Designing a minibinder for a bacterial STAS domain

Our target was a bacterial STAS domain-containing protein, possibly just one domain of it. The site was mostly helical. On one side lay Met17, Arg21 and a patch formed by Ala20, Leu24, Ser49, Ala52 and Val53, with Arg59 nearby. On the other lay Leu83, Tyr84 and Leu89.

Here is the target's sequence: MIERSADRLNVSGAMVMDNARVLLGEGCAQMTKGDVVFDLSAVAEADSSAVAVMLGWLRHAVRIGAKVSFSGVPAGVLSLAELYGITALLPQA

And here is the 92-residue binder we started from: MRREVIRAALRVFAEAVAASAGEKSATRRVVVPEFGVTIDYRSELDDDGERANYLEVYDPDGRAILLLVIFEQPDSPRDRAIFNRIVRRLGE

Predicted structure:
């Protein structure tokens, strides 16, 4: 679930394979030009799909002129990003 | 042993992604008796031209060994480079 408050998009619940496509679409639809922070601190469950969704949000940000960063990223997700060798592609706030 | 399973699954993934180019959706299932695993690939292309690629590897008990998703724009050199990096790192 993604709820917007000003320039923050608050992600809650799960980031897993079953909802990855929906989360990607929701974040892209709510994203606006300028600075946007995806706050992941309320994400209770995540698998490798979380990294894929984050990369997809970043791709959309380039398309619309948004500058995306992430806060509260779960430690397990950061570990997967390191395993993939793409941590440098994920701006953290 | 586990690394051999992951490397085999990543080869299936790369081949399936290439074979599925231009298709609205695709599925592929490979059973690897040597490891007792099932390799499931599926993909779909959305209305914006973005492809979702899913790879799922299960042991004989149905437990997930690897779950991988990669979203990409077809023919994007940047997206392909990210795809290739992930696959290479997982296969190391």

Every structure and binding effect I describe was computed, and none was observed in an experiment. In the starting model, the binder's strands covered the target's Met17 and the adjoining patch, its second helix lay against the Tyr84 region, and its acidic side chains paired with the target's arginines. A script chose the changes, applying them each time to the best design so far.

We began with Pro60Ala, in a binder loop. Of the two, the starting design and this variant, the starting design was the better predicted binder. Neither proline nor alanine made steady contact with the target. Elsewhere, the target's Arg59 gained a hydrogen bond to the backbone of binder Phe71 and lost its packing against binder Asp79. Proline restricts the backbone, so removing it may have loosened the loop.

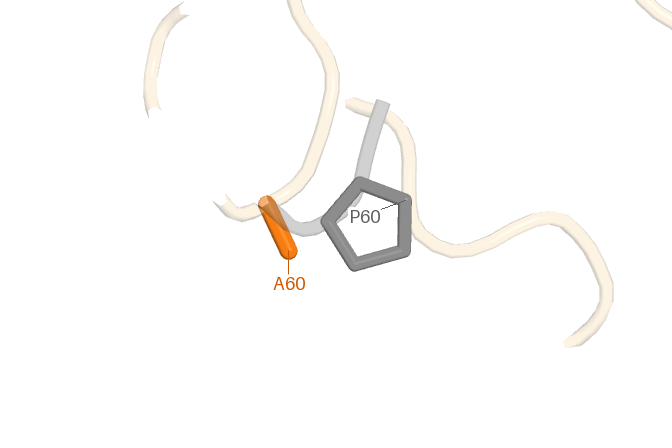
Pro60Ala is shown with the old side chain in gray and the new one in orange; target residues, blue in these close-ups, are too distant to appear here. Only one of the repeated predictions is pictured each time, with dashes for its possible hydrogen bonds; only those that persist from model to model count as bonds in the text.

Next came Glu56Arg, in the binder's third strand, and the predicted effect was a large decrease in binding. Arginine packed on the target's Met17, as glutamate had. Binder Phe71 picked up the target's Arg21, while binder Arg89 stopped packing on the target's Leu83. These shifts hardly explain so large a loss, though a positive charge may be unwelcome facing a site that carries arginines of its own.

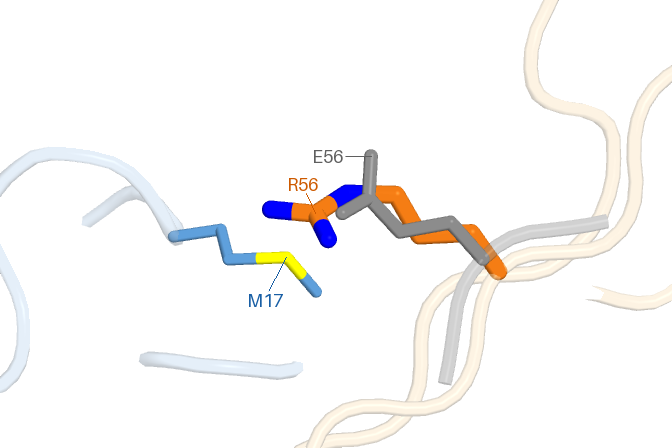
Glu56Arg is shown beside the target's Met17.

The design with Phe71Leu and Arg85Lys was predicted to associate far less readily than the best design so far. Phe71, in the fourth strand, had covered the target's Ala20, Leu24, Ala52 and Val53. Arg85, in the second helix, had hydrogen-bonded to the backbone of the target's Gly85. The variant could not be placed reliably on the target. Leucine offers less surface and lysine fewer hydrogen-bonding options, but I cannot separate their effects.

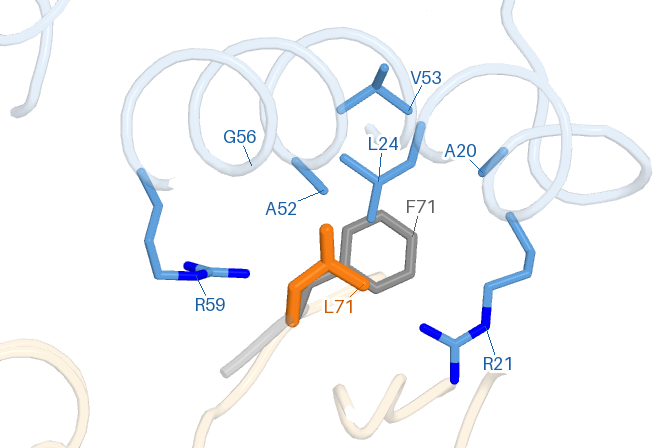
Phe71Leu is overlaid on the earlier design's pose, among the target's Ala20, Arg21, Leu24, Ala52, Val53 and Arg59.

Then came Ala52Gly with Tyr54Pro, both in the third strand. Between this variant and the best design so far, the prediction strongly favored the latter. Binder Ala52 had only grazed the target's Arg21, whereas Tyr54 had packed on the target's Met17. Again, no trustworthy binding arrangement emerged. Proline removes the aromatic ring and lacks the backbone hydrogen that strands use to pair, making it a plausible suspect.

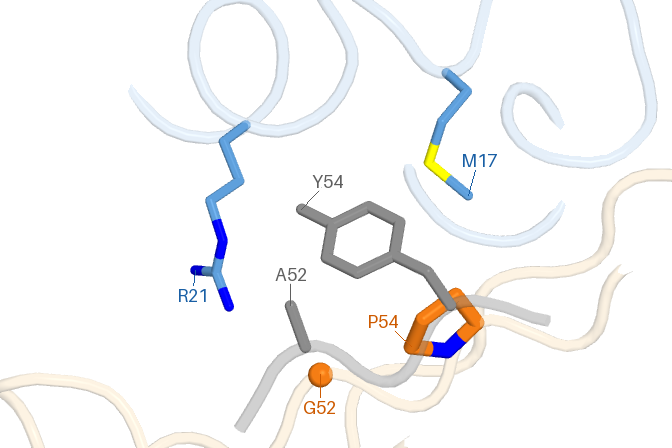
Ala52Gly and Tyr54Pro are shown with the target's Met17 and Arg21.

For Glu50Leu with Glu72Met, the computed effect was an increase in binding, and this became the best design so far. In the third strand, Glu50 had formed a salt bridge with the target's Arg59, and leucine packed on that residue instead. In the fourth, Glu72 had brushed the same arginine, while methionine made no lasting contact. Binder Phe71 gained a backbone hydrogen bond to that arginine, although some packing was lost, including binder Leu68 on the target's Tyr84. Arginine's hydrocarbon stem can suit a nonpolar neighbor, but neither change can be credited alone.

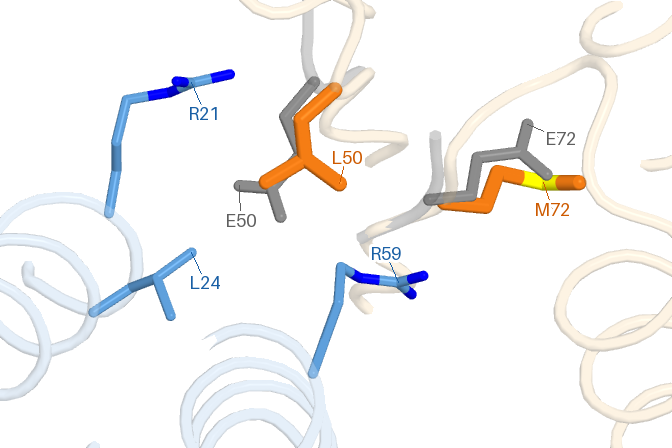
Glu50Leu and Glu72Met are shown with the target's Arg21, Leu24 and Arg59.

With those changes in place, the Leu55Met design was predicted to associate about as readily as the best design so far, and it was not kept. Both side chains only skimmed the target's Met17 from the third strand. Binder Val69 gained a backbone hydrogen bond to the target's Ser48, while binder Arg89 traded the target's Leu83 for Gly85. Exchanging similar nonpolar residues here apparently mattered little.

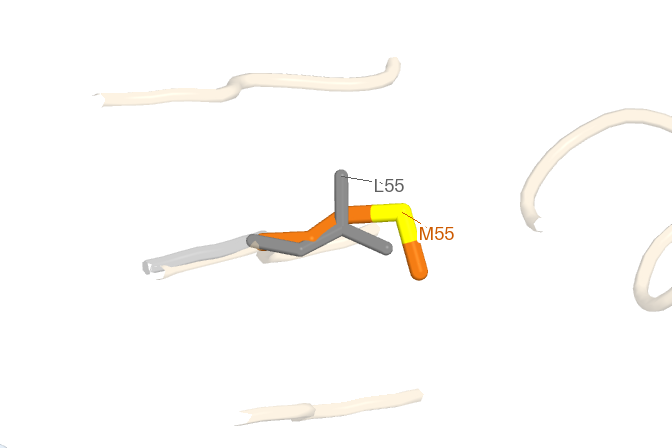
Leu55Met is shown with no target residue near enough to draw.

The next design combined Leu50Lys and Val69His. Of the two, this variant and the best design so far, the variant was by far the weaker predicted binder. Leu50 had rested on the target's Arg59, and Val69, in the fourth strand, on the target's Met17, Ser49 and Ala52. The new model gave no dependable placement. Lysine might repel the arginine, and the larger, polar histidine might not fit valine's niche; either could have been responsible.

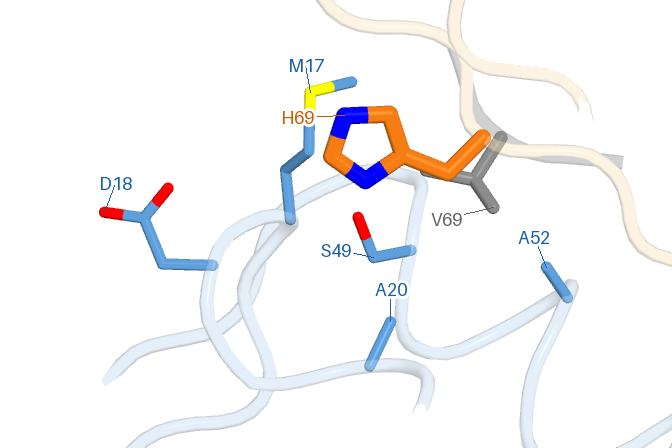
Val69His is overlaid on the earlier design's pose, near the target's Met17, Asp18, Ala20, Ser49 and Ala52.

For Arg89Leu, near the end of the binder's second helix, the prediction was a decrease in binding. Arginine had hydrogen-bonded to the backbone of the target's Glu82 and Leu83 and packed on its Leu83 and Tyr84. Leucine kept only the tyrosine contact. Backbone carbonyls near the end of a helix make good partners for arginine, and a short, nonpolar side chain cannot donate to them, which probably explains the loss.

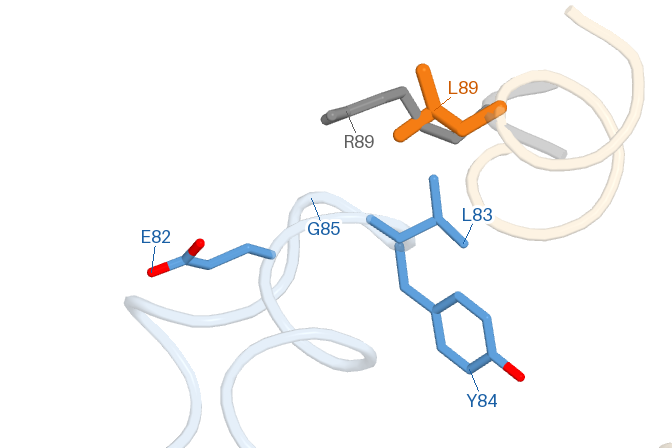
Arg89Leu is shown with the target's Glu82, Leu83, Tyr84 and Gly85.

The Asn53Phe design was predicted to associate more readily than the best design so far, and took its place. Neither side chain at this third-strand position touched the target consistently. Elsewhere, binder Glu44 gained a salt bridge with the target's Arg21, and binder Leu68 returned to the target's Tyr84. The backbone hydrogen bond to the target's Ser48 passed from binder Leu67 to Val69, and binder Leu50 left the target's Arg59. Phenylalanine suits strands, so it may have helped indirectly by steadying the sheet.

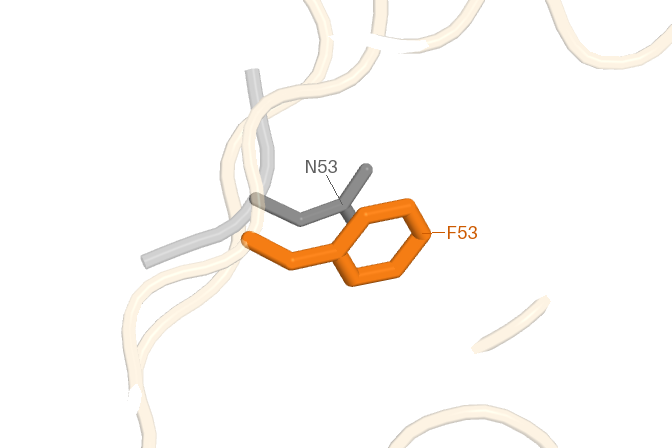
Asn53Phe is shown with no target residue within drawing range.

We then had Leu90Phe, in the second helix. Of the two, the best design so far was much the better predicted binder. The ring packed on the target's Leu83 and Tyr84, just as leucine had. However, binder Arg85 and Arg89 lost packing on the target's Gly85 and Leu83, respectively, and binder Phe71 lost its hydrogen bond to the target's Arg59. New contacts formed along the fourth strand, so the bulkier ring may have nudged the binder out of position.

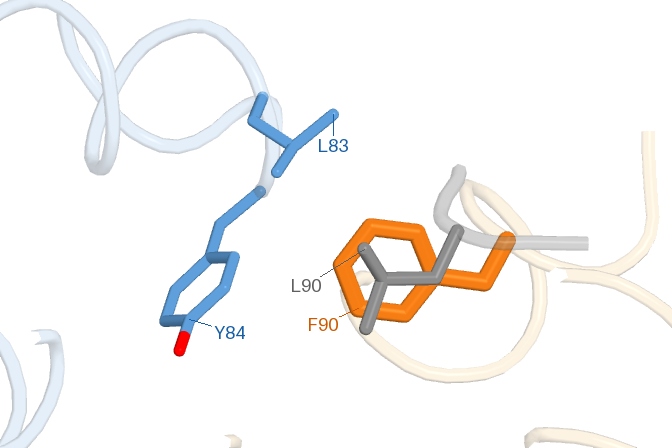
Leu90Phe is shown against the target's Leu83 and Tyr84.

For Leu68Ile with Arg78Gln, the computed effect was a large drop in binding. Isoleucine preserved leucine's packing on the target's Tyr84, while glutamine gave up arginine's faint contact with the target's Leu89. Despite new backbone hydrogen bonds from the fourth strand, binder Phe71 lost contact with the target's Val53 and Arg59. Isoleucine branches closer to the backbone and might have disturbed the fit, but these contacts do not identify the cause.

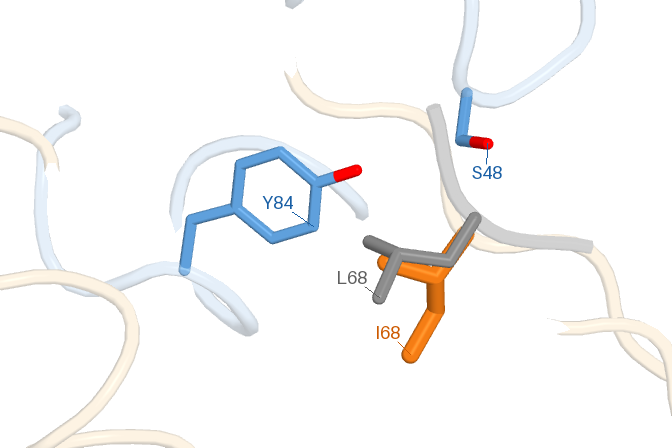
Leu68Ile is shown with the target's Ser48 and Tyr84.

The Ile82Tyr design was predicted to associate far less readily than the best design so far. From the second helix, isoleucine had packed on the target's Leu89, and tyrosine reached the target's Leu55 as well. Yet binder Leu68 came off the target's Tyr84, and binder Phe71 lost its hydrogen bond to the target's Arg59. I would infer that the larger side chain made its extra contact at the expense of the surrounding fit.

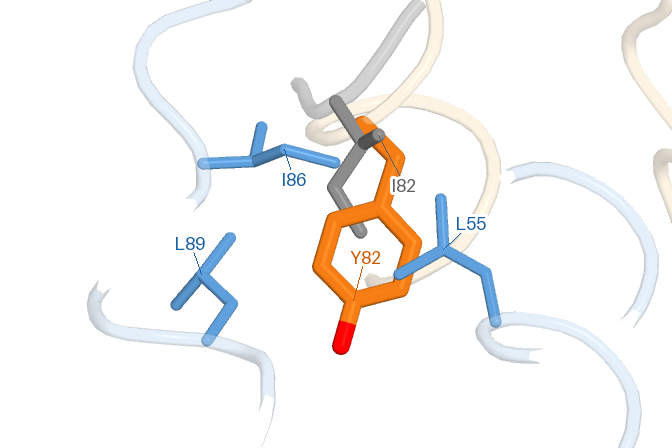
Ile82Tyr is shown among the target's Leu55, Ile86 and Leu89.

Next was Ala52Gly by itself. Of the two, this variant was the better predicted binder, and it became the best design so far. Alanine had no steady contact at this stage, while glycine lightly touched the target's Arg21. Binder Leu50 gained a backbone hydrogen bond to that arginine, although binder Phe71 lost the target's Val53. Removing the methyl group may have let the arginine approach the strand. This also points toward proline as the trouble in the earlier pairing, though the surrounding sequence had since changed.

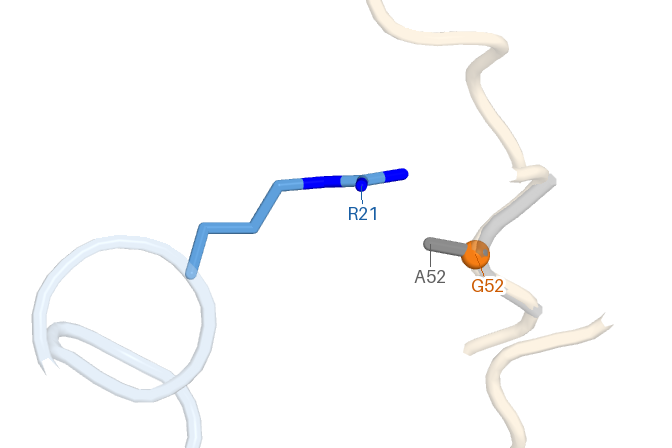
Ala52Gly is shown beside the target's Arg21.

For Leu67Arg with Val69Ala, both in the fourth strand, the predicted effect was a decrease in binding. Leucine had packed on the target's Met17 and Asp47; arginine instead made a salt bridge with that aspartate and a backbone hydrogen bond to the target's Ser48. Alanine kept valine's contacts with the target's Ser48 and Ser49 but lost Met17 and Ala52. Packing on the target's Leu83, Tyr84 and Gly85 thinned too. The new salt bridge apparently could not offset the lost nonpolar contact, though neither change was tested alone.

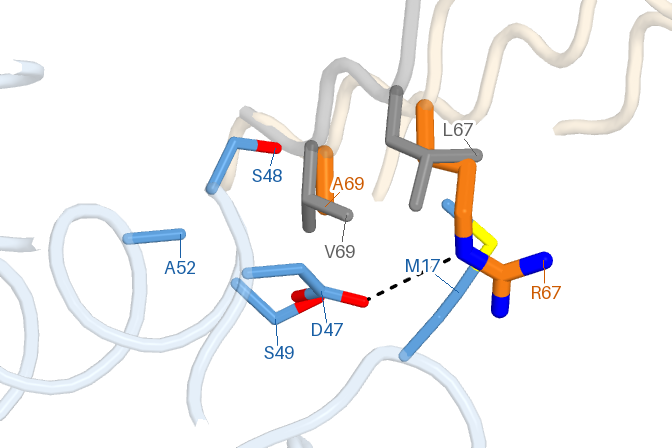
Leu67Arg and Val69Ala are shown with the target's Met17, Asp47, Ser48, Ser49 and Ala52.

The Tyr54Lys design was predicted to associate less readily than the best design so far. Lysine still packed on the target's Met17, but binder Glu56 no longer did, and binder Glu44 lost its packing and salt bridge with the target's Arg21. An aromatic ring suits methionine well, and lysine's charge may also have drawn the neighboring glutamates away.

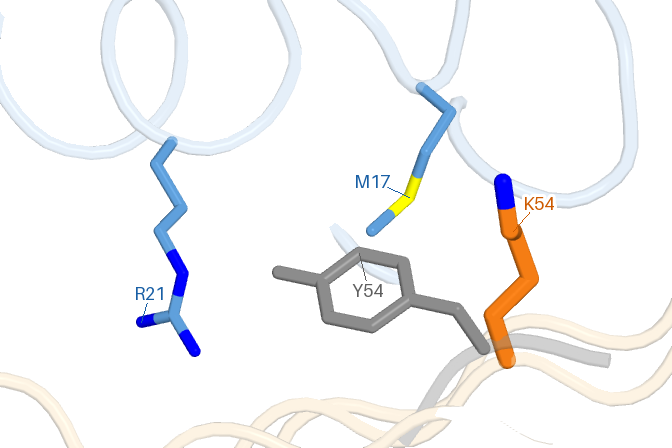
Tyr54Lys is shown with the target's Met17 and Arg21.

Then came Arg42Gln, in the second strand. Of the two, this variant and the best design so far, neither was the better predicted binder, so the change was not kept. Arginine had only brushed the target's Met17, and glutamine made no steady contact, suggesting that this position contributed little.

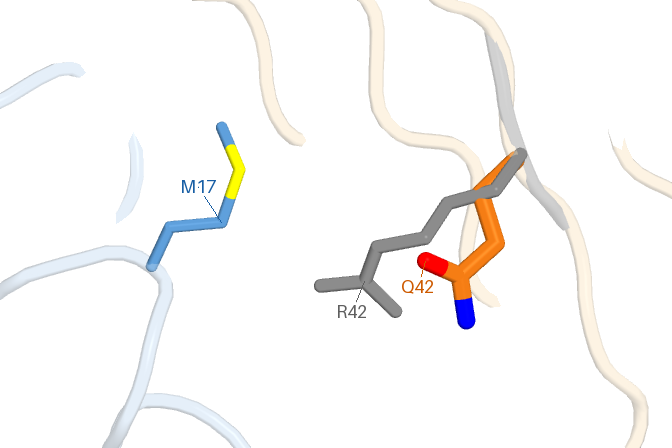
Arg42Gln is shown near the target's Met17.

The best design overall therefore carried Glu50Leu, Ala52Gly, Asn53Phe and Glu72Met. It was predicted to bind far better than the starting design, with a confidently modelled interface.

Here is its sequence: MRREVIRAALRVFAEAVAASAGEKSATRRVVVPEFGVTIDYRSELDDDGLRGFYLEVYDPDGRAILLLVIFMQPDSPRDRAIFNRIVRRLGE

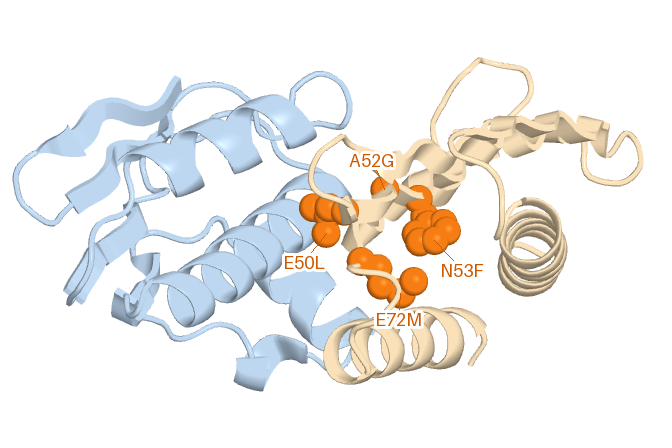
The final complex is shown with the target in pale blue, the binder in pale orange and the side chains that differ from the start as orange spheres.

So what did this target want? The predictions favored nonpolar cover for its Met17 and the adjoining patch, supplied by binder Tyr54, Leu67, Val69 and Phe71, with Glu56 alongside. Its Arg21 was met by acidic binder residues at 44 and 46 and by the backbone at 50, with glycine favored at 52. Its Arg59 paired with binder Asp79. Around its Leu83, Tyr84 and Leu89, the best design used aliphatic side chains at binder positions 68, 82, 86 and 90, while arginines at 85 and 89 bonded to the target's backbone. Away from direct contact, the models preferred phenylalanine at binder position 53 and proline at 60, and they favored Leu50 and Met72 as a pair.

The predictions argued against positive charge at binder positions 54 and 56, aromatic bulk at 82 and 90, leucine in place of Arg89, and probably proline in the third strand. Above all, they favored preserving the fit across the whole site over adding a contact at any one spot.